A minibinder for a bacterial DUF6630 domain, one change at a time

A cysteine sits on a helix of the target, with two aspartates just before it and a short glycine-rich loop just after. The target is a bacterial DUF6630 domain-containing protein, and the binder is an 82-residue minibinder that meets this site with two helices. Every structure and outcome here is a computed prediction, with no measured affinity behind it.

Target sequence: MSEDYVIEWDKNFADDLNVVANVFLSHNPTLWPTIFSQLSTQPEIFEDVDEDEYGLQDVLDCSGGDLGNNELAQAFLQVLRGEGFIHLVDWKGEDEEGELANFAADRFYELTKNLTDSEELRNLLVEITQEDEISDVCEAGDRYLDEIFERIQTELNKRGFQIFDLNEGSDTYNVVVLPMSEYKKIEDFNTPWLEVQDFLS

Starting binder: GPAEEARRLLLMKRHNRFRAKFEKIKRKLDAGQKIDRQKFRALVFPFKLFLEKAAKHWGIFTPEDQREILETKALMEELMRR

Predicted complex (target, then binder):
Amino acid sequence: MSEDYVIEWDKNFADDLNVVANVFLSHNPTLWPTIFSQLSTQPEIFEDVDEDEYGLQDVLDCSGGDLGNNELAQAFLQVLRGEGFIHLVDWKGEDEEGELANFAADRFYELTKNLTDSEELRNLLVEITQEDEISDVCEAGDRYLDEIFERIQTELNKRGFQIFDLNEGSDTYNVVVLPMSEYKKIEDFNTPWLEVQDFLS
Amino acid sequence: GPAEEARRLLLMKRHNRFRAKFEKIKRKLDAGQKIDRQKFRALVFPFKLFLEKAAKHWGIFTPEDQREILETKALMEELMRR
């Protein structure tokens, strides 16, 4: 253990987080346990890397030396981001028109490996989330993103998938897509530092 | 005291790494280059968490340190608008 770090996270939270990790990372089940072990015993290996694949240096830097529940949640989110499971969008709206529609279609493809169905979904989602389609029903700009999520969720639900937020308590959404059956395994995950939150609940 | 000075140096080391990352992003944008917006977004909340910790210890920083931290915050906010 580096002289600069103190582990302060709760064993119960770490155990609960491992359940969520098993849902998202079933294709690579040793990834999170390995990173968790490194954070627990040798966090300093992430400080001076030339290439920070998951951005764990940033987690260490925000910690100020105390690796608590927030830092553990952030490390987990960074792993999911680096694996391509999360799309970040600020509450104020998309950086580029269609980015959420494209993300949803990309995730649908990765989960089904059906190129034809995923491209059909992409074309539909891009169309129904265009600014012209949204502006007709939204009076306030701050509800713009809510309408996008509603339209994407509706189409994904028809196909047996769920889109939701891994809520970290920030102004930025960690947008994720899972098969409905996998979402149901974790839909009740709720802690002060990270929770599964339906966009429309 | 010595404990406060050690904490100041640690926090400024962490600040400097965040600033270097934001400055790299700014240089790319100023040069008209494409940036990875998702990686930029992933820096924002960790830096905000850093700012909260810095605020709890605000009095240990020199006036120069305080200016630099606030400049980095402003830089991040500028990048969010671009």

In the starting model, that cysteine, target C62, is surrounded by binder F18 from helix 1 and by P46, L49 and F50 from helix 2. Basic side chains on helix 1 face target D58 and D61, while the early part of helix 2 reaches a target strand at H87 and L88. Each mutant is compared with the parent sequence, meaning the best design up to that point.

Introduce L10M and what you get is an improvement in predicted binding. Binder L10, on helix 1, rests against target G64, whereas the methionine finds no steady partner. Nearby, binder R14 gains a hydrogen bond to the backbone of target L60, so the benefit may be indirect. L10M joins the parent sequence.

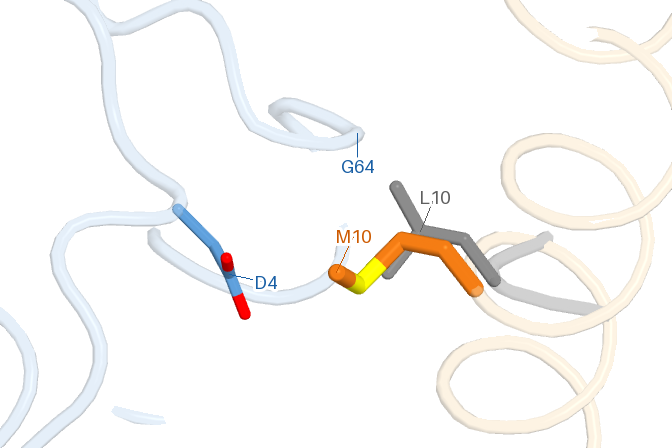
The L10M change near target D4 and G64, with the old side chain in gray, the new one in orange and target residues in blue. Only one of the repeated predictions is pictured each time, with dashes for its possible hydrogen bonds; the text goes by what most predictions agree on, which may be fewer bonds.

Introducing K21G into the binder sharply decreases its predicted affinity. Binder K21, on helix 1, forms a hydrogen bond to target Q57 and a salt bridge with D58. With glycine there, the binder cannot be placed on the target with any confidence. Glycine has no side chain to make those bonds and tends to loosen helices, and either effect could contribute. The parent sequence keeps K21.

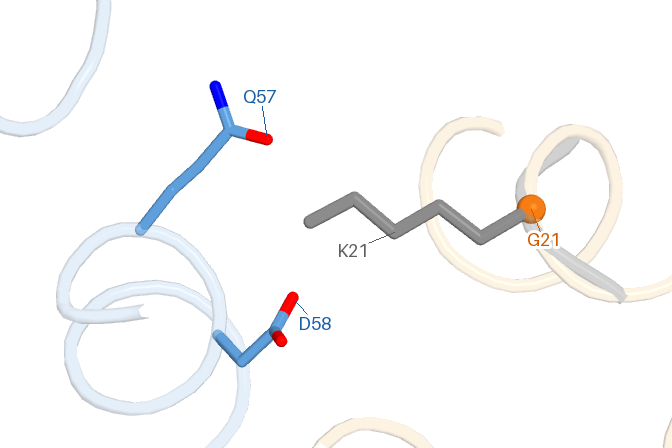
The K21G mutant laid onto the earlier design's pose, beside target Q57 and D58.

Modelled binding after K21R is greatly reduced. Arginine preserves the salt bridge with target D58 but loses the hydrogen bond to Q57, and binder F18 comes away from D58. Positive charge alone seems insufficient here, perhaps because the broad tip of arginine fits less well than the compact amine of lysine. The change is dropped.

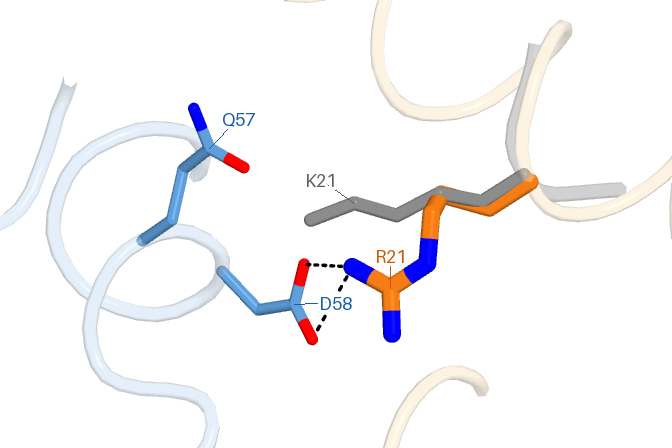
The K21R change, with target Q57 and D58.

Introduced into helix 2, L49S compromises the computed affinity. Binder L49 lies against target C62 and Q74, while the shorter serine reaches only C62. Binder R14 also loses its salt bridge with target D61. A small polar group probably leaves this space underfilled, and the leucine stays.

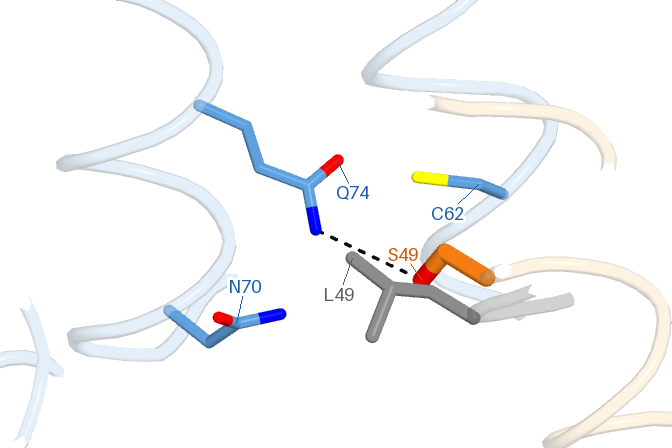
The L49S change, with target C62, N70 and Q74.

Introduce L49F and the prediction is a steep decline in binding. The ring still meets target C62 but trades Q74 for E71, and the backbone of binder A42 gains a hydrogen bond to target Q78. Taken with the serine mutant, this suggests that shape matters as well as hydrophobicity, with a rigid ring fitting poorly where leucine sits. The parent sequence is unchanged.

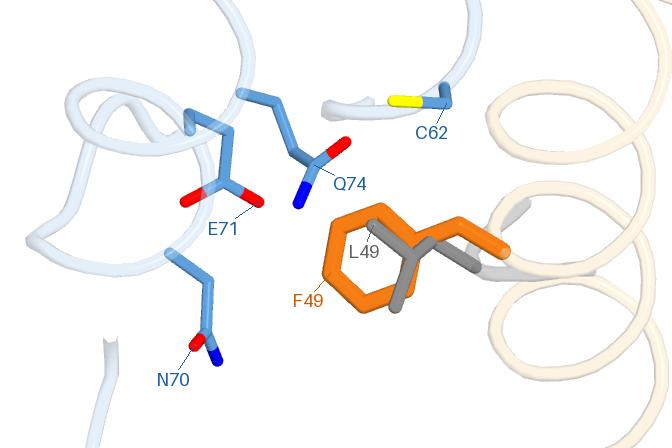
The L49F change, with target C62, N70, E71 and Q74.

Introducing L43F greatly lowers the binder's expected affinity. Binder L43, on helix 2, sits against target D58, which the larger phenylalanine only grazes. The hydrogen bond between binder A42 and target Q78 appears here too, so it is no guarantee of a better design. The ring may be hard to accommodate near D58, which binder F18 and K21 also engage. L43 is retained.

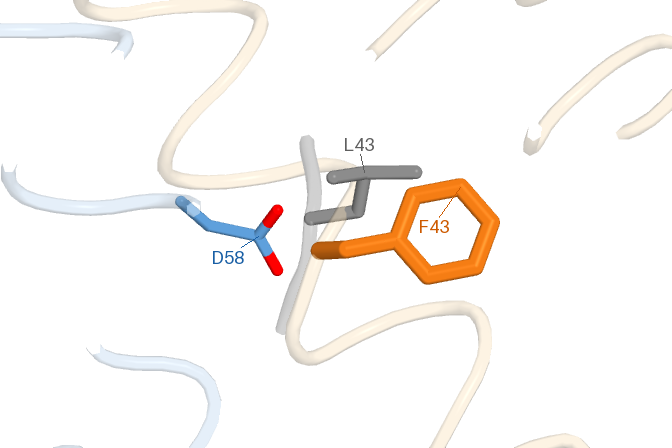
The L43F change, with target D58.

Predicted binding after F45P is about the same. Binder F45, on helix 2, lies across target Q74, E168 and S170, whereas proline just brushes Q74, R81 and E168. Binder P46 picks up contact with target Q74, and binder R14 loses its packing against target Y5. That the ring can go at so little cost suggests it is not essential. With no clear gain, the change is not carried forward.

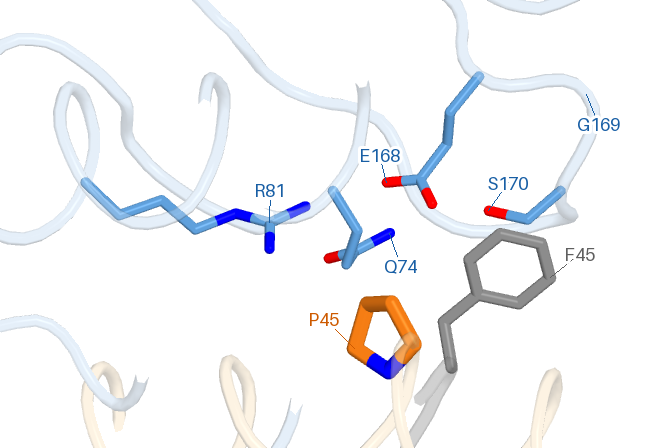
The F45P change, with target Q74, R81, E168, G169 and S170.

Introduced into the binder, Q38G severely compromises the modelled affinity. Binder Q38, on helix 2, nestles against target H87 and L88 and forms a hydrogen bond to the L88 backbone. The glycine mutant yields no reliable bound arrangement. A glutamine amide pairs well with exposed strand backbone, so this one plausibly anchors its end of the helix, though glycine could also weaken the helix itself. Q38 stays.

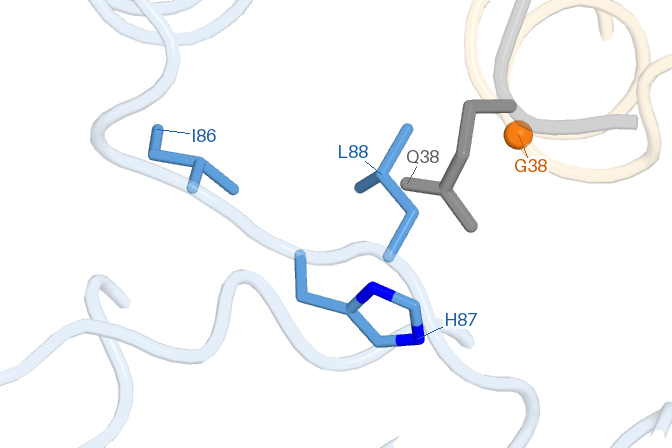
The Q38G change, with target I86, H87 and L88.

Introduce K13L and you get a decline in computed binding. In the parent sequence, K13 on helix 1 forms a salt bridge with target E47. Leucine cannot pair with a carboxylate and makes no lasting contact in its place, so the lost charge is the likely cause. The lysine is kept.

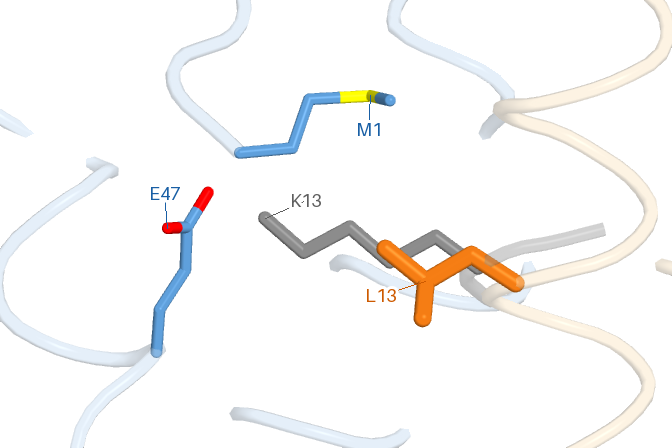
The K13L change, with target M1 and E47.

Introducing L11S into helix 1 increases the predicted affinity. Binder L11 only skims target G64, and the serine has no persistent contact with the target. Binder R14 rearranges, settling against G64 while giving up its contacts with target Y5 and its hydrogen bond to the L60 backbone. A polar residue may suit a position the target hardly covers, but the contacts do not clearly explain the gain. The parent sequence now carries L10M+L11S.

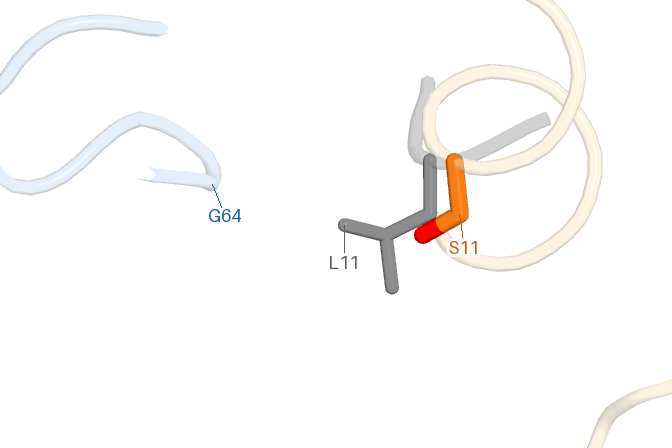
The L11S change, with target G64.

Expected binding after R14T is reduced. Binder R14 now lies along target D61 and G64, while threonine touches D61 and C62 and bonds to the D61 backbone. The effects spread along helix 1. Binder R7 and R17 gain salt bridges with target D66 and D58, respectively, and binder F18 moves from D61 to C62. However, R17 loses its contact with target Q57, and binder K21 loses its hydrogen bond to the same residue. These losses may outweigh the gains, and R14 remains.

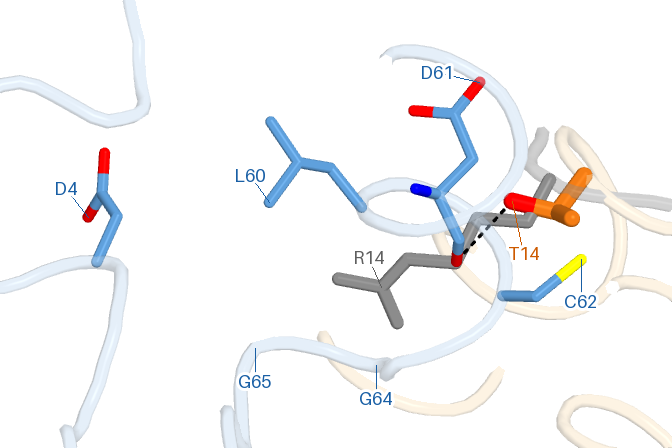
The R14T change, with target D4, L60, D61, C62, G64 and G65.

Introduced into the binder, L49M roughly conserves the predicted affinity. Methionine keeps the contacts leucine makes with target C62 and Q74 and extends to N70 and E71. Unlike serine or phenylalanine, it is a flexible nonpolar chain close to leucine in size, which probably explains the tolerance. The wider reach brings no clear advantage, so L49 stays.

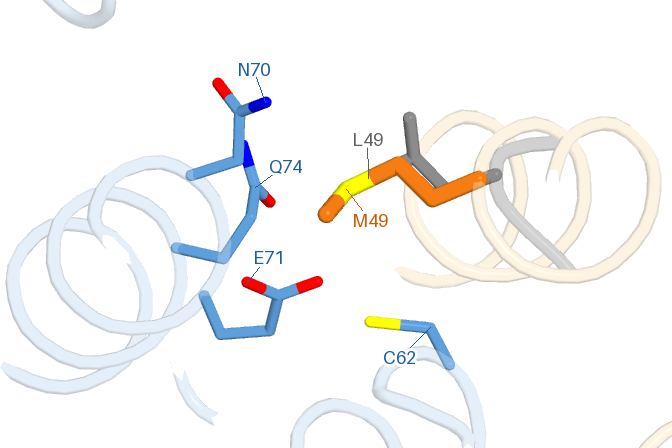
The L49M change, with target C62, N70, E71 and Q74.

Introduce F45S and the modelled result is weaker binding. Serine exchanges the ring's contacts with target Q74, E168 and S170 for a hydrogen bond to R81. Elsewhere, binder K13 pairs with target E3, and binder R14 and Q38 gain hydrogen bonds to the target's G64 backbone and H87, respectively. Binder R17 parts from target Q57, and binder L49 from Q74. Since proline is tolerated here, the trouble may be the loss of nonpolar character more than of size. The change is set aside.

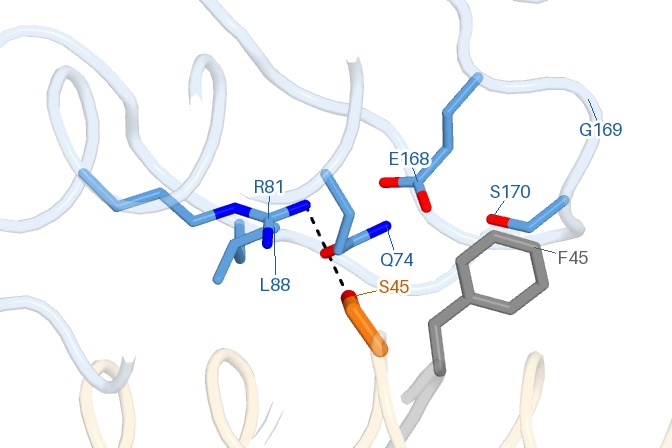
The F45S change, with target Q74, R81, L88 and E168 to S170.

Introducing F45I raises the binder's computed affinity. Where phenylalanine lies over target Q74, E168 and S170, isoleucine tucks against L88 and T172, both on strands. Binder R17 gains a salt bridge with target E3, and the backbone of binder A42 bonds to target Q78. A branched aliphatic chain probably matches the leucine and the threonine methyl group better than the ring matches its polar neighbours. The parent sequence becomes L10M+L11S+F45I.

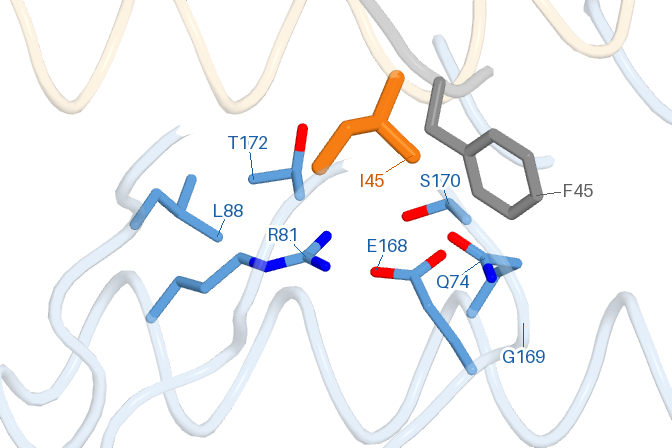
The F45I change, with target Q74, R81, L88, E168 to S170 and T172.

Predicted binding after L49M, now alongside I45, is essentially unchanged. Methionine touches target C62 and Q74 just as leucine does, and binder Q38 gains a hydrogen bond to target H87. The two side chains again look interchangeable, and the parent sequence keeps leucine.

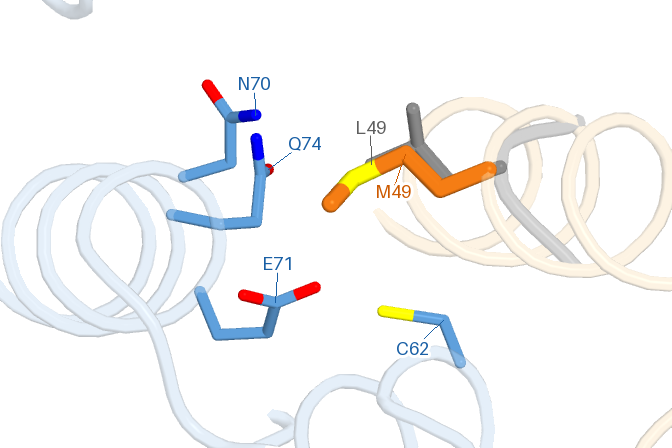
The L49M change, shown with target C62, N70, E71 and Q74.

Introduced near the start of helix 1, R7K leaves the expected affinity about where it is. Neither side chain holds a steady contact with the target, and the positive charge is preserved. Binder R17 loses its salt bridge with target E3 at no evident cost, which suggests that this pairing is dispensable. The change is not adopted.

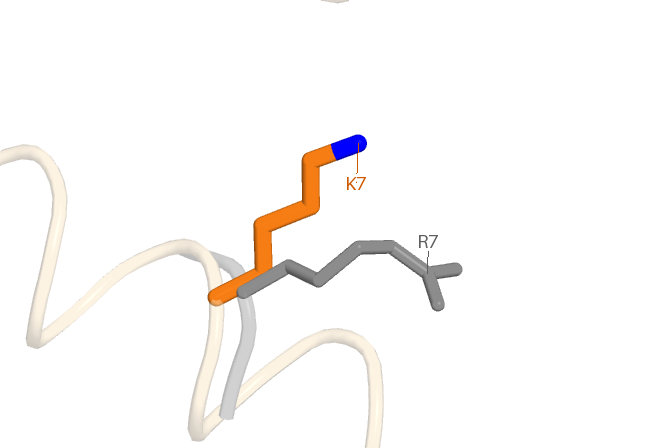
The R7K change, with no target residue close enough to be drawn.

The best design overall is L10M+L11S+F45I. It is predicted to bind far better than the starting binder, and its interface is modelled with confidence. In that model, binder M10 rests against target E3, and binder K48 forms a salt bridge with target D171.

Final binder: GPAEEARRLMSMKRHNRFRAKFEKIKRKLDAGQKIDRQKFRALVIPFKLFLEKAAKHWGIFTPEDQREILETKALMEELMRR

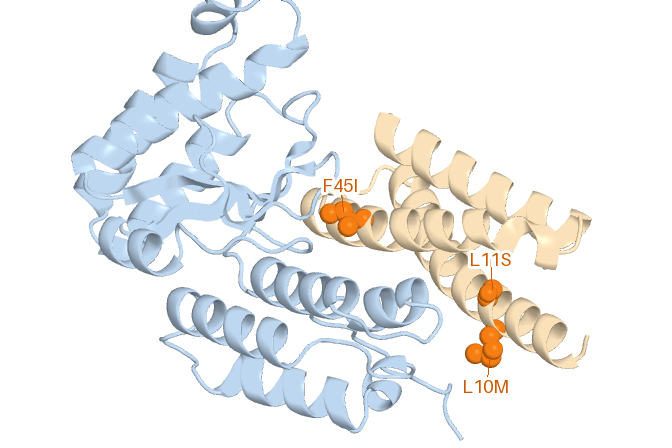
The whole final complex, with the target in pale blue, the binder in pale orange and the side chains that differ from the start as orange spheres.

Against this target, the predictions favor a positively charged face on binder helix 1 to meet the acidic surface around target D58 and D61. They favor lysine in particular at position 21, where it engages both target Q57 and D58, along with keeping K13 and R14. At the edge of the interface, methionine at 10 and serine at 11 fare better than leucine, for reasons the contacts leave uncertain, and position 7 accepts either arginine or lysine.

On binder helix 2, the predictions favor glutamine at 38 to bond with the backbone of target L88, followed by medium-sized nonpolar side chains: leucine at 43 beside target D58, isoleucine at 45 against L88 and T172, and leucine or methionine at 49 against C62 and Q74. Binder F18, P46 and F50 add packing, and R17, R41, K48 and K53 add salt bridges, although no mutant tests them directly. The changes to avoid are glycine at 21 or 38, arginine at 21, leucine at 13, threonine at 14, phenylalanine at 43 or 49, and serine at 45 or 49.